Researcher: The target is a phage tail assembly protein, or possibly one domain of it: MSAKIYDISMYITNELPKVVITNDLIVTVNNRKSAVLNVQAMLTEVEKKSNAGELSEEDTSEIAIMEKALKILVGGKSADAINELDLPLPEYKKVYETIMAAATGEDPESLKETP

The starting design is a 79-residue minibinder: NNPYSVEGFNMRIERIRFNNFLVNLEKAKQEFLRGEISFEELERKAERLKSSFSRGEFFQEEYERAVEEILERALRESQ

Predicted complex (target, then binder):
């Protein structure tokens, strides 16, 4: 009996999602396995430094950590462009959540629910 | 608790913040034990830290309990 071939090539597009933030700002979200793992590694490093007393309250703020995650997922140039918009905090959080949903393969609309 | 979901990442961020809060509570206790602040000042600082750090959806009960525990330990260790 010859080896069985499992061919899934019709399902593999190797395309990255895009998020349209404004008419003039469209970002590509790096949802590759390595980028998602790098977000986890960044959180682990922040946690390690925080537990060692090396980080201030501001260094561990929700916004500070969101900015680090965005930089990994959309790249430094795109993260800087988002910051230059200086969005109201609720709109900035919406951008972050949409990019995270694109990275995890989740539906952004499902994130409107609260626990 | 899927750590690769948006909710999982959010909960982890809030846990990191809670753990940093605990580090700051311990530092405040040590200031009291060294005589740098009064117990009343420690109480006020602990409540300020709780209010500043506890801004998310997770760990509310844990923040309350941590303040109670640090103050109890501070008194016990000062005696």
């Amino acid at each position: 009996m010859s080896a069985k071939i499992y061919d899934i090539s019709m399902y593999i597009t190797n395309e990255l999602p895009k998020v349209v933030i404004t008419n003039d700002l469209i970002v590509t979200v790096n949802n590759r396995k390595s980028a998602v793992l790098n977000v986890q590694a960044m959180l682990t490093e922040v946690e390690k430094k925080s537990n060692a007393g090396e980080l201030s309250e501001e260094d561990t703020s929700e916004i500070a950590i969101m900015e680090k995650a965005l930089k990994i997922l959309v790249g430094g140039k795109s993260a800087d462009a988002i910051n230059e918009l200086d969005l109201p905090l609720p709109e900035y959080k919406k951008v972050y959540e949409t990019i995270m949903a694109a990275a995890t393969g989740e539906d952004p609309e499902s994130l409107k629910e609260t626990p | 608790n899927n750590p690769y979901s948006v909710e999982g990442f959010n909960m982890r961020i809030e846990r990191i913040r809670f753990n940093n809060f605990l580090v700051n509570l311990e530092k405040a206790k040590q200031e009291f034990l060294r005589g740098e602040i009064s117990f009343e000042e420690l109480e006020r600082k602990a409540e300020r830290l709780k209010s500043s750090f506890s801004r998310g959806e997770f760990f509310q009960e844990e923040y309350e309990r941590a303040v109670e525990e640090i103050l109890e330990r501070a008194l016990r260790e000062s005696q």

How does it sit?

Modeller: Its first helix lies along the target, with Val6, Phe9, Ile13 and Ile16 against largely nonpolar patches and Arg12, Arg17 and Asn20 making hydrogen bonds. Its second helix meets the target's Glu57. All structures and binding outcomes here are computed, not measured.

Researcher: What does mutating the binder's valine 6 to methionine do?

Modeller: Val6 nestles against the target's Met100, Ala101, Glu106 and Leu111. The mutant ranks lower. Methionine reaches Glu97 but stops packing against Glu106 and Leu111, so a longer chain probably fits this spot poorly.

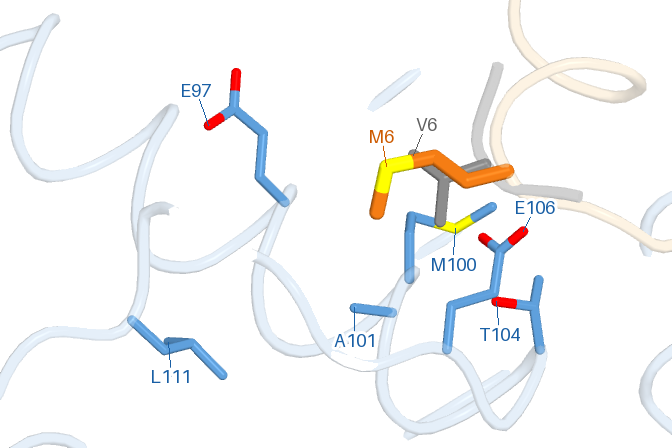
Valine 6 to methionine near Met100 and Leu111, with the old side chain gray, the new one orange and target residues blue. Throughout, dashed lines are the polar contacts of just the one model drawn; the text follows the consensus of the predictions, so the two can differ.

Researcher: And isoleucine 16 to serine with the binder's glutamate 57 to arginine?

Modeller: Ile16 rests on the target's Leu43 and Glu47, while position 57 has no steady contact. This ranks far lower, with no reliable binding pose. Losing nonpolar bulk is a plausible cause, though the charge reversal may contribute.

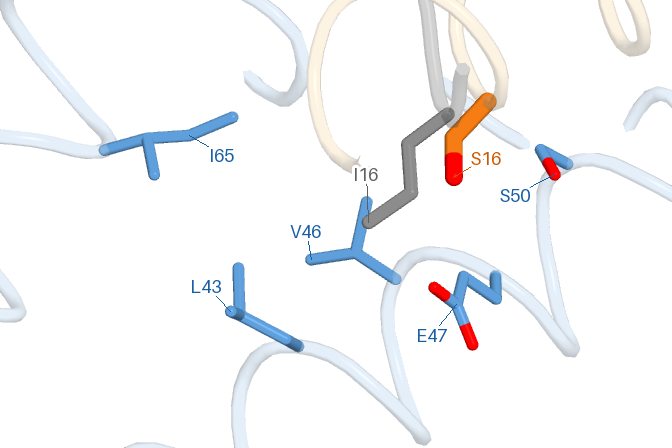
Isoleucine 16 to serine near the target's Leu43 and Glu47.

Researcher: Proline 3 to alanine with isoleucine 16 to glutamine?

Modeller: Pro3 hydrogen-bonds through its backbone to the target's Gln40, and Ile16 covers Leu43. The pair ranks far lower, and its placement is uncertain. Glutamine may be too polar here, but losing proline's rigidity could also matter.

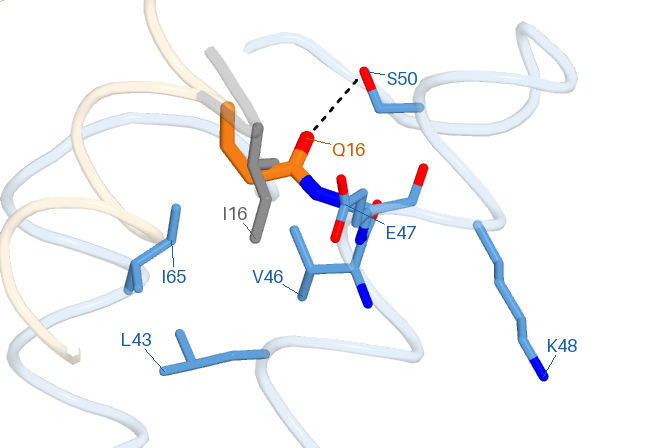
Isoleucine 16 to glutamine near the target's Leu43 and Val46.

Researcher: The binder's glutamate 47 to phenylalanine with phenylalanine 53 to tyrosine?

Modeller: Position 47 has no lasting contact, and Phe53 leans on the target's Glu57. This ranks higher and becomes the working design. Tyr53 still leans there and Phe47 finds no partner, so the contacts do not explain the gain.

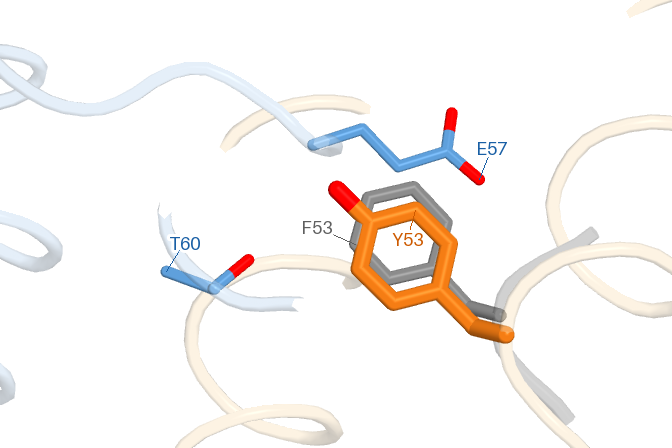
Phenylalanine 53 to tyrosine near the target's Glu57 and Thr60.

Researcher: Arginine 12 to glutamine with tyrosine 53 back to phenylalanine?

Modeller: Arg12 hydrogen-bonds to the target's Gln40 and Thr44, touches Leu43 and forms a salt bridge with Glu47. Tyr53 lies against Glu57. Together they rank far lower. Gln12 retains Leu43 and hydrogen-bonds to Glu47, while Phe53 stays on Glu57. Arginine's lost charge and hydrogen bonds are the likelier cause.

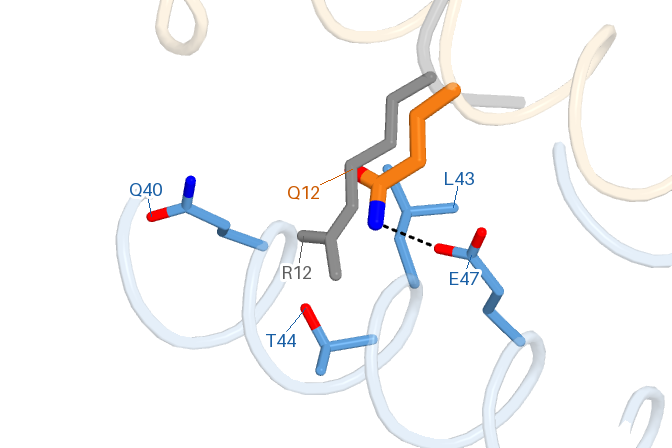
Arginine 12 to glutamine near the target's Gln40, Thr44 and Glu47.

Researcher: Phenylalanine 9 and arginine 17, both to alanine?

Modeller: Phe9 sits among the target's Val39, Gln40, Leu43, Met100 and Thr104. Arg17 hydrogen-bonds to Thr60's backbone and touches Ser61 and Glu62. The mutant ranks far lower, with no dependable pose. Either truncation could remove an anchor.

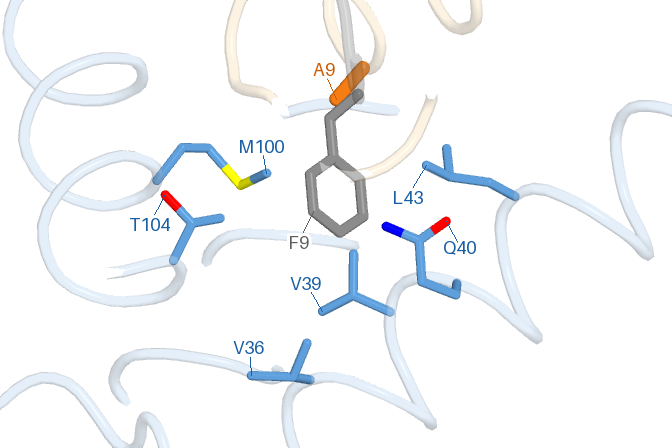
Phenylalanine 9 to alanine near the target's Val39 and Met100.

Researcher: Valine 23 to isoleucine?

Modeller: Val23 only grazes the target's Ser50, Asn51 and Gly53. The ranking is about level, so valine stays. Isoleucine does pack against Asn51, apparently to little effect.

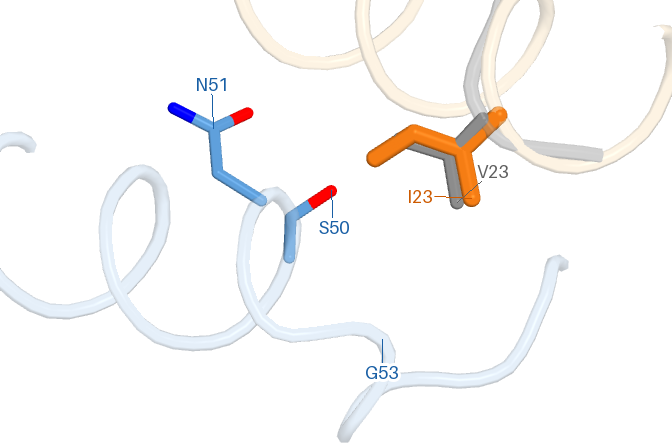
Valine 23 to isoleucine near the target's Asn51.

Researcher: Valine 6 to histidine?

Modeller: Val6 occupies the patch around the target's Ala101 and Leu111. Histidine ranks lower. It touches Glu97, Met100 and Glu106 but loses Ala101 and, like methionine, Leu111. That suggests a site sized for something compact.

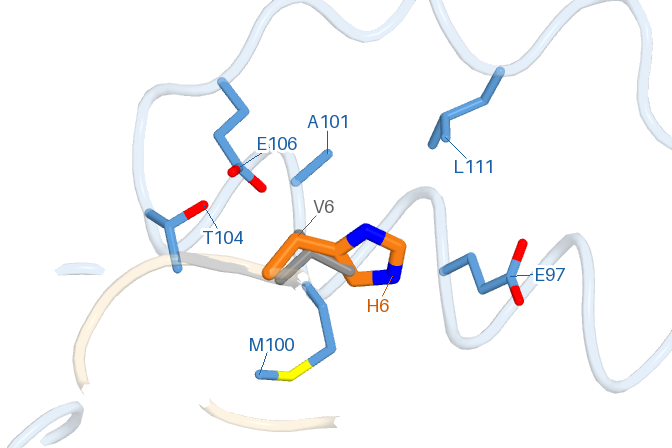
Valine 6 to histidine near the target's Ala101 and Leu111.

Researcher: Arginine 55 to asparagine?

Modeller: Arg55, in a binder loop, has no stable target contact. Asparagine ranks higher and joins the working design. It hydrogen-bonds to the target's Glu62, and the binder's Ile13 now reaches Leu43. The short amide seems better placed than a long, flexible arginine.

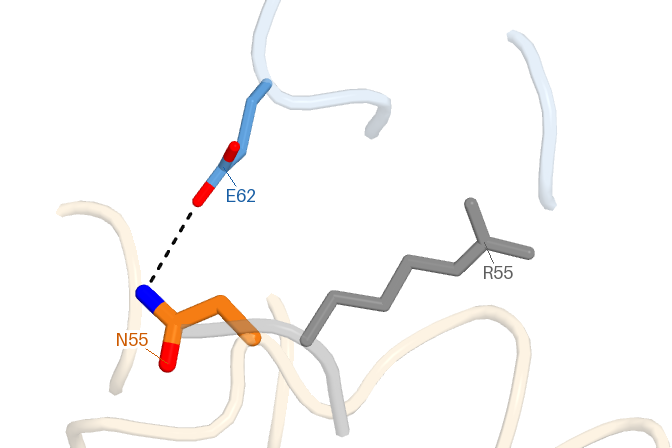
Arginine 55 to asparagine near the target's Glu62.

Researcher: Phenylalanine 9 to proline with asparagine 10 to histidine?

Modeller: Phe9 spans the patch from the target's Val39 to Met100, and Asn10 brushes Tyr96. This ranks far lower. Pro9 keeps only Met100, His10 makes only glancing contacts, and the binder's Pro3 and Tyr4 lose their hold. Proline removes the aromatic ring and probably distorts the helix, though histidine's share is unknown.

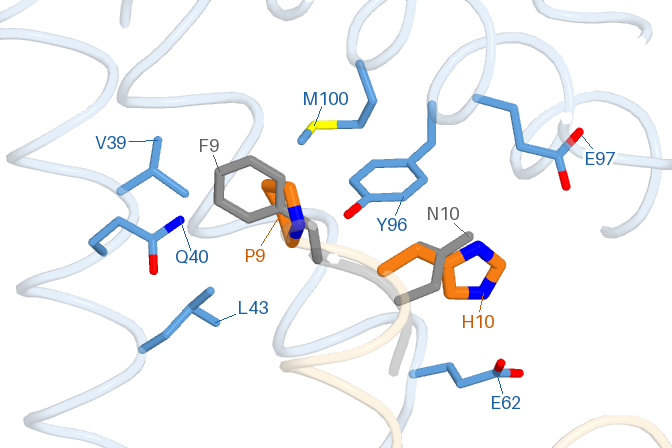
Phenylalanine 9 to proline and asparagine 10 to histidine near the target's Met100 and Tyr96.

Researcher: Valine 23 to glutamate?

Modeller: Val23 skims the target's Ser50 and Gly53. Glutamate ranks lower. It hardly meets Ser50, and the binder's Asn20 stops packing there. Another negative charge may be unwelcome on this acidic face.

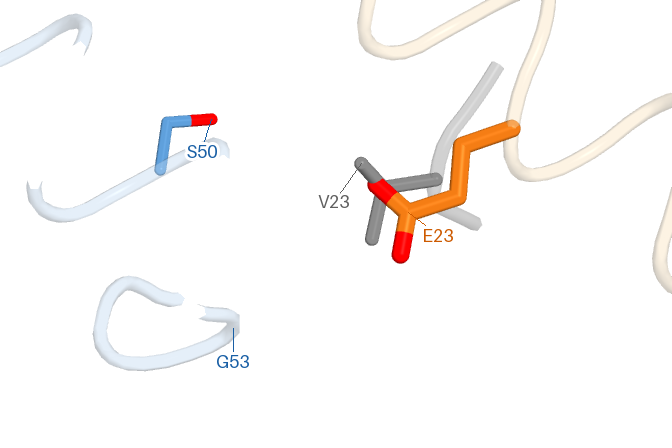
Valine 23 to glutamate near the target's Ser50 and Gly53.

Researcher: Serine 52 to leucine?

Modeller: Ser52 hydrogen-bonds to the target's Glu57. The mutant ranks lower. Leucine cannot supply that side-chain bond, and the binder's Arg48 loses its salt bridge to Glu57 too. This carboxylate appears to want polar partners.

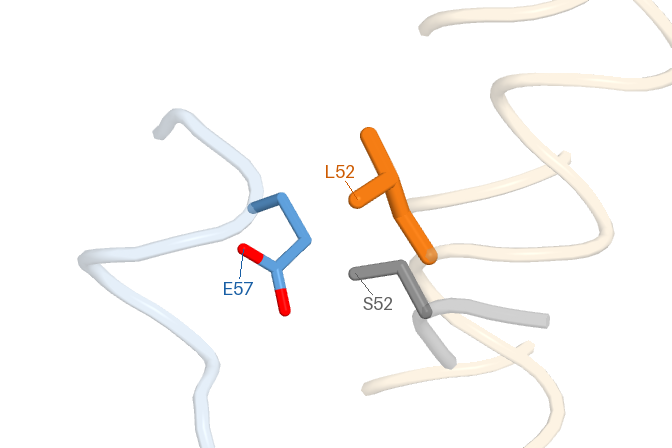
Serine 52 to leucine near the target's Glu57.

Researcher: Isoleucine 13 to valine with glutamate 14 to tyrosine?

Modeller: Ile13 touches the target's Leu43 and Ile65, while Glu14 sits against the like-charged Glu62. The combination ranks lower. Val13 loses Leu43, and Tyr14 hydrogen-bonds to Glu62 while the binder's Asn55 stops doing so. Those losses may outweigh the relief from repulsion.

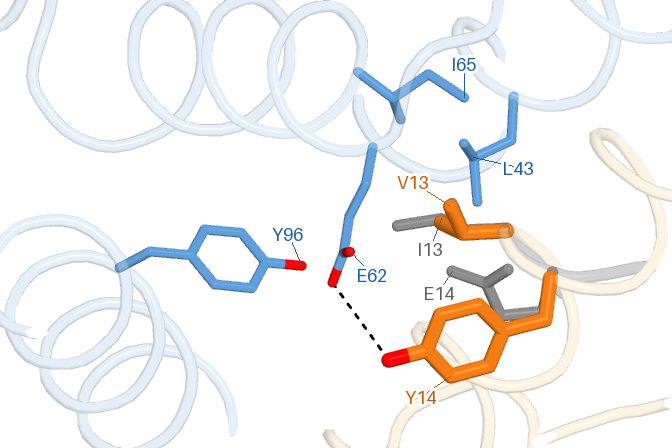
Isoleucine 13 to valine and glutamate 14 to tyrosine near the target's Leu43 and Glu62.

Researcher: Arginine 12 to glutamine with asparagine 55 back to arginine?

Modeller: Arg12 links the target's Gln40, Thr44 and Glu47, and Asn55 bonds to Glu62. This ranks far lower. Gln12 keeps Gln40 and Leu43 but loses Thr44 and the salt bridge, and Arg55 has no steady partner. The reversal undoes an earlier gain, so both mutations probably contribute.

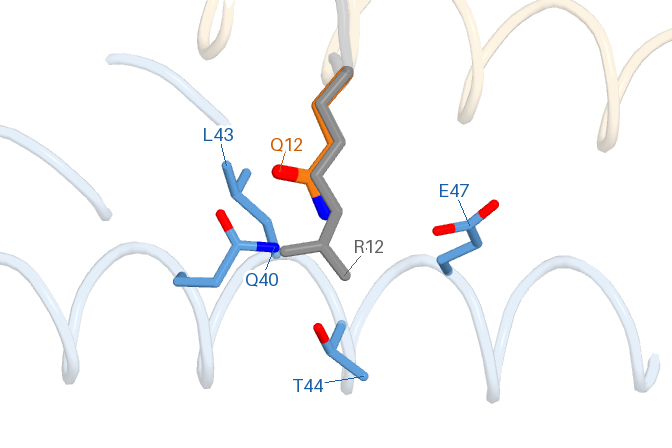
Arginine 12 to glutamine near the target's Gln40 and Glu47.

Researcher: Serine 5 to histidine with arginine 17 to lysine?

Modeller: Ser5 lightly touches the target's Thr104 and Glu106, and Arg17 contacts Thr60's backbone and Glu62. The pair ranks far lower. His5 packs against Glu106, while Lys17 keeps Glu62 but loses the Thr60 hydrogen bond. Positive charge alone may not replace arginine, although histidine could share the blame.

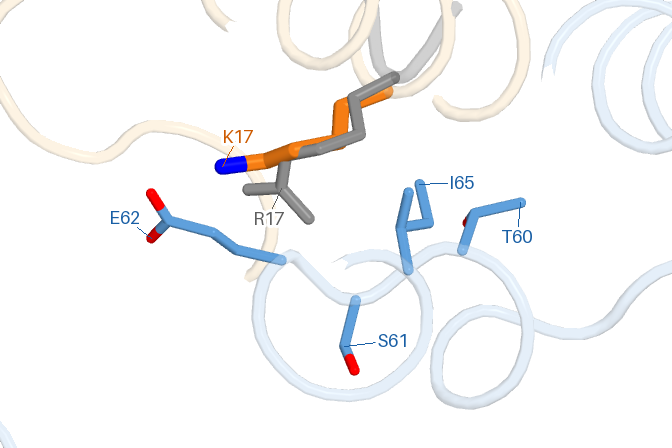
Arginine 17 to lysine near the target's Thr60 and Glu62.

Researcher: Isoleucine 16 to alanine with leucine 49 to tryptophan?

Modeller: Ile16 covers the target's Leu43 and Glu47, and Leu49 scarcely reaches Glu57. Again the mutant ranks far lower. Ala16 keeps Glu47 and gains a backbone bond to Ser50 but leaves Leu43, and Trp49 finds no steady contact. The Ile16 replacements all point toward needing nonpolar bulk, though each comes with another mutation.

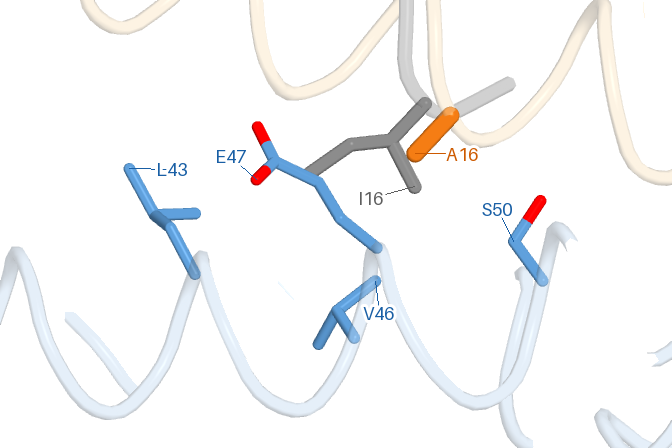
Isoleucine 16 to alanine near the target's Leu43 and Ser50.

Researcher: Valine 23 to isoleucine with asparagine 24 to methionine?

Modeller: Both sit at the fringe, Val23 by the target's Ser50 and Gly53, Asn24 by Leu55 and Glu57. This ranks higher, and both enter the working design. Ile23 packs against Asn51, while Met24 remains peripheral. The binder's Asn10 and Tyr53 gain hydrogen bonds to Tyr96 and Thr60, respectively, and Arg17 reaches Ile65. Since Ile23 alone is neutral in the earlier design, methionine or the pairing may help seat the helix.

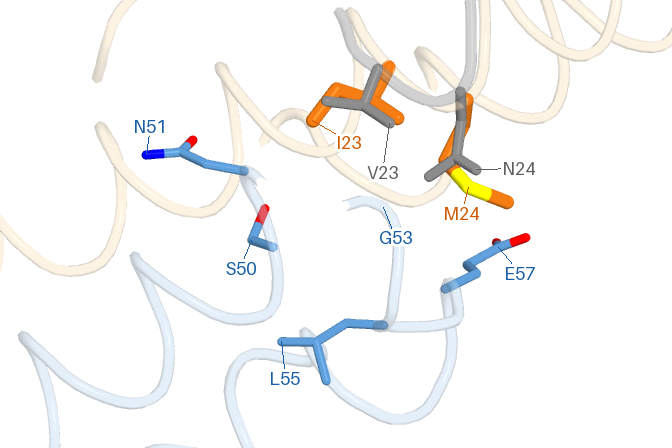
Valine 23 to isoleucine and asparagine 24 to methionine near the target's Asn51 and Leu55.

Researcher: Arginine 17 to glutamine?

Modeller: Arg17 bonds to the target's Thr60 backbone and lies against Glu62 and Ile65. Glutamine ranks far lower. It keeps Thr60 and Glu62 but loses Ile65, along with the positive charge. Taken with lysine, this suggests the site needs arginine's reach, charge and hydrogen bonding together.

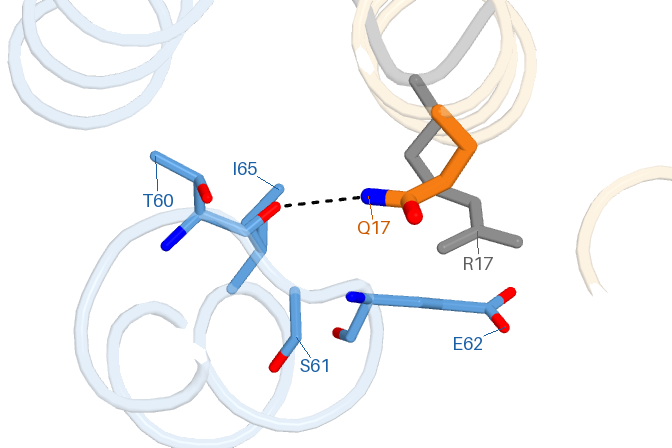
Arginine 17 to glutamine near the target's Thr60, Glu62 and Ile65.

Researcher: Asparagine 20 to lysine with tyrosine 53 to phenylalanine?

Modeller: Asn20 hydrogen-bonds to the target's Ser50 and Thr60, and Tyr53 bonds to Thr60 while touching Glu57. The mutant ranks far lower. Lys20 bonds to Leu55's backbone instead, and Phe53 keeps Glu57 but lacks the hydroxyl. Dismantling the network around Thr60 is the likely cost.

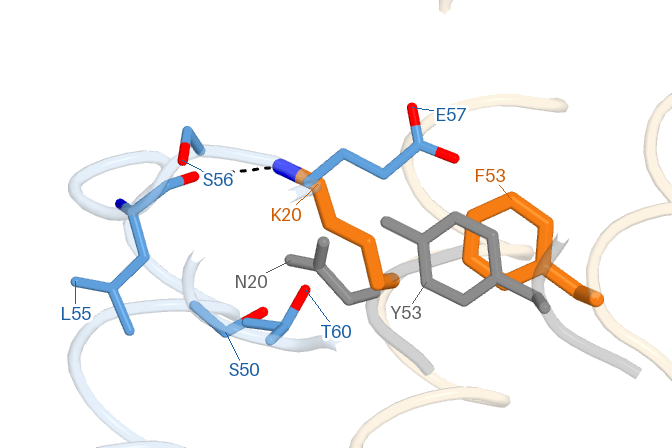
Asparagine 20 to lysine and tyrosine 53 to phenylalanine near the target's Ser50 and Thr60.

Researcher: Which design is best overall?

Modeller: The working design, carrying Ile23, Met24, Phe47, Tyr53 and Asn55, ranks far higher than the start and has a confidently predicted interface: NNPYSVEGFNMRIERIRFNNFLIMLEKAKQEFLRGEISFEELERKAFRLKSSYSNGEFFQEEYERAVEEILERALRESQ

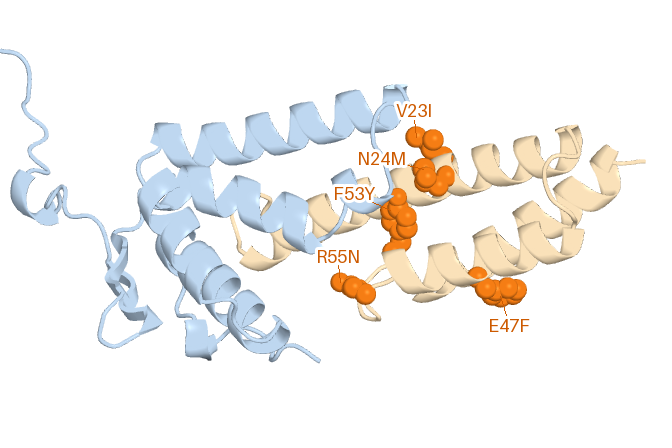
The final complex, with the target pale blue, the binder pale orange and side chains that differ from the start as orange spheres.

Researcher: What does this target want from a binder?

Modeller: The predictions favor a helix with compact Val6 beside the target's Leu111, aromatic Phe9 between Val39 and Met100, and bulky nonpolar Ile13 and Ile16 over Leu43. They favor Arg12 facing the target's Glu47 and Arg17 by Thr60 and Glu62. Hydrogen-bond donors complete the interface: the binder's Asn20 for Ser50 and Thr60, Tyr53 for Thr60, Ser52 for Glu57, and Asn55 for Glu62. Nonpolar side chains at binder positions 23 and 24 are favored as a pair.

They disfavor a larger residue at binder position 6, glutamate at 23, leucine at 52 and glutamine at 17. Shrinking the nonpolar anchors, putting proline at 9, or replacing Arg12 or Asn20 also looks costly, though that evidence comes from paired mutations.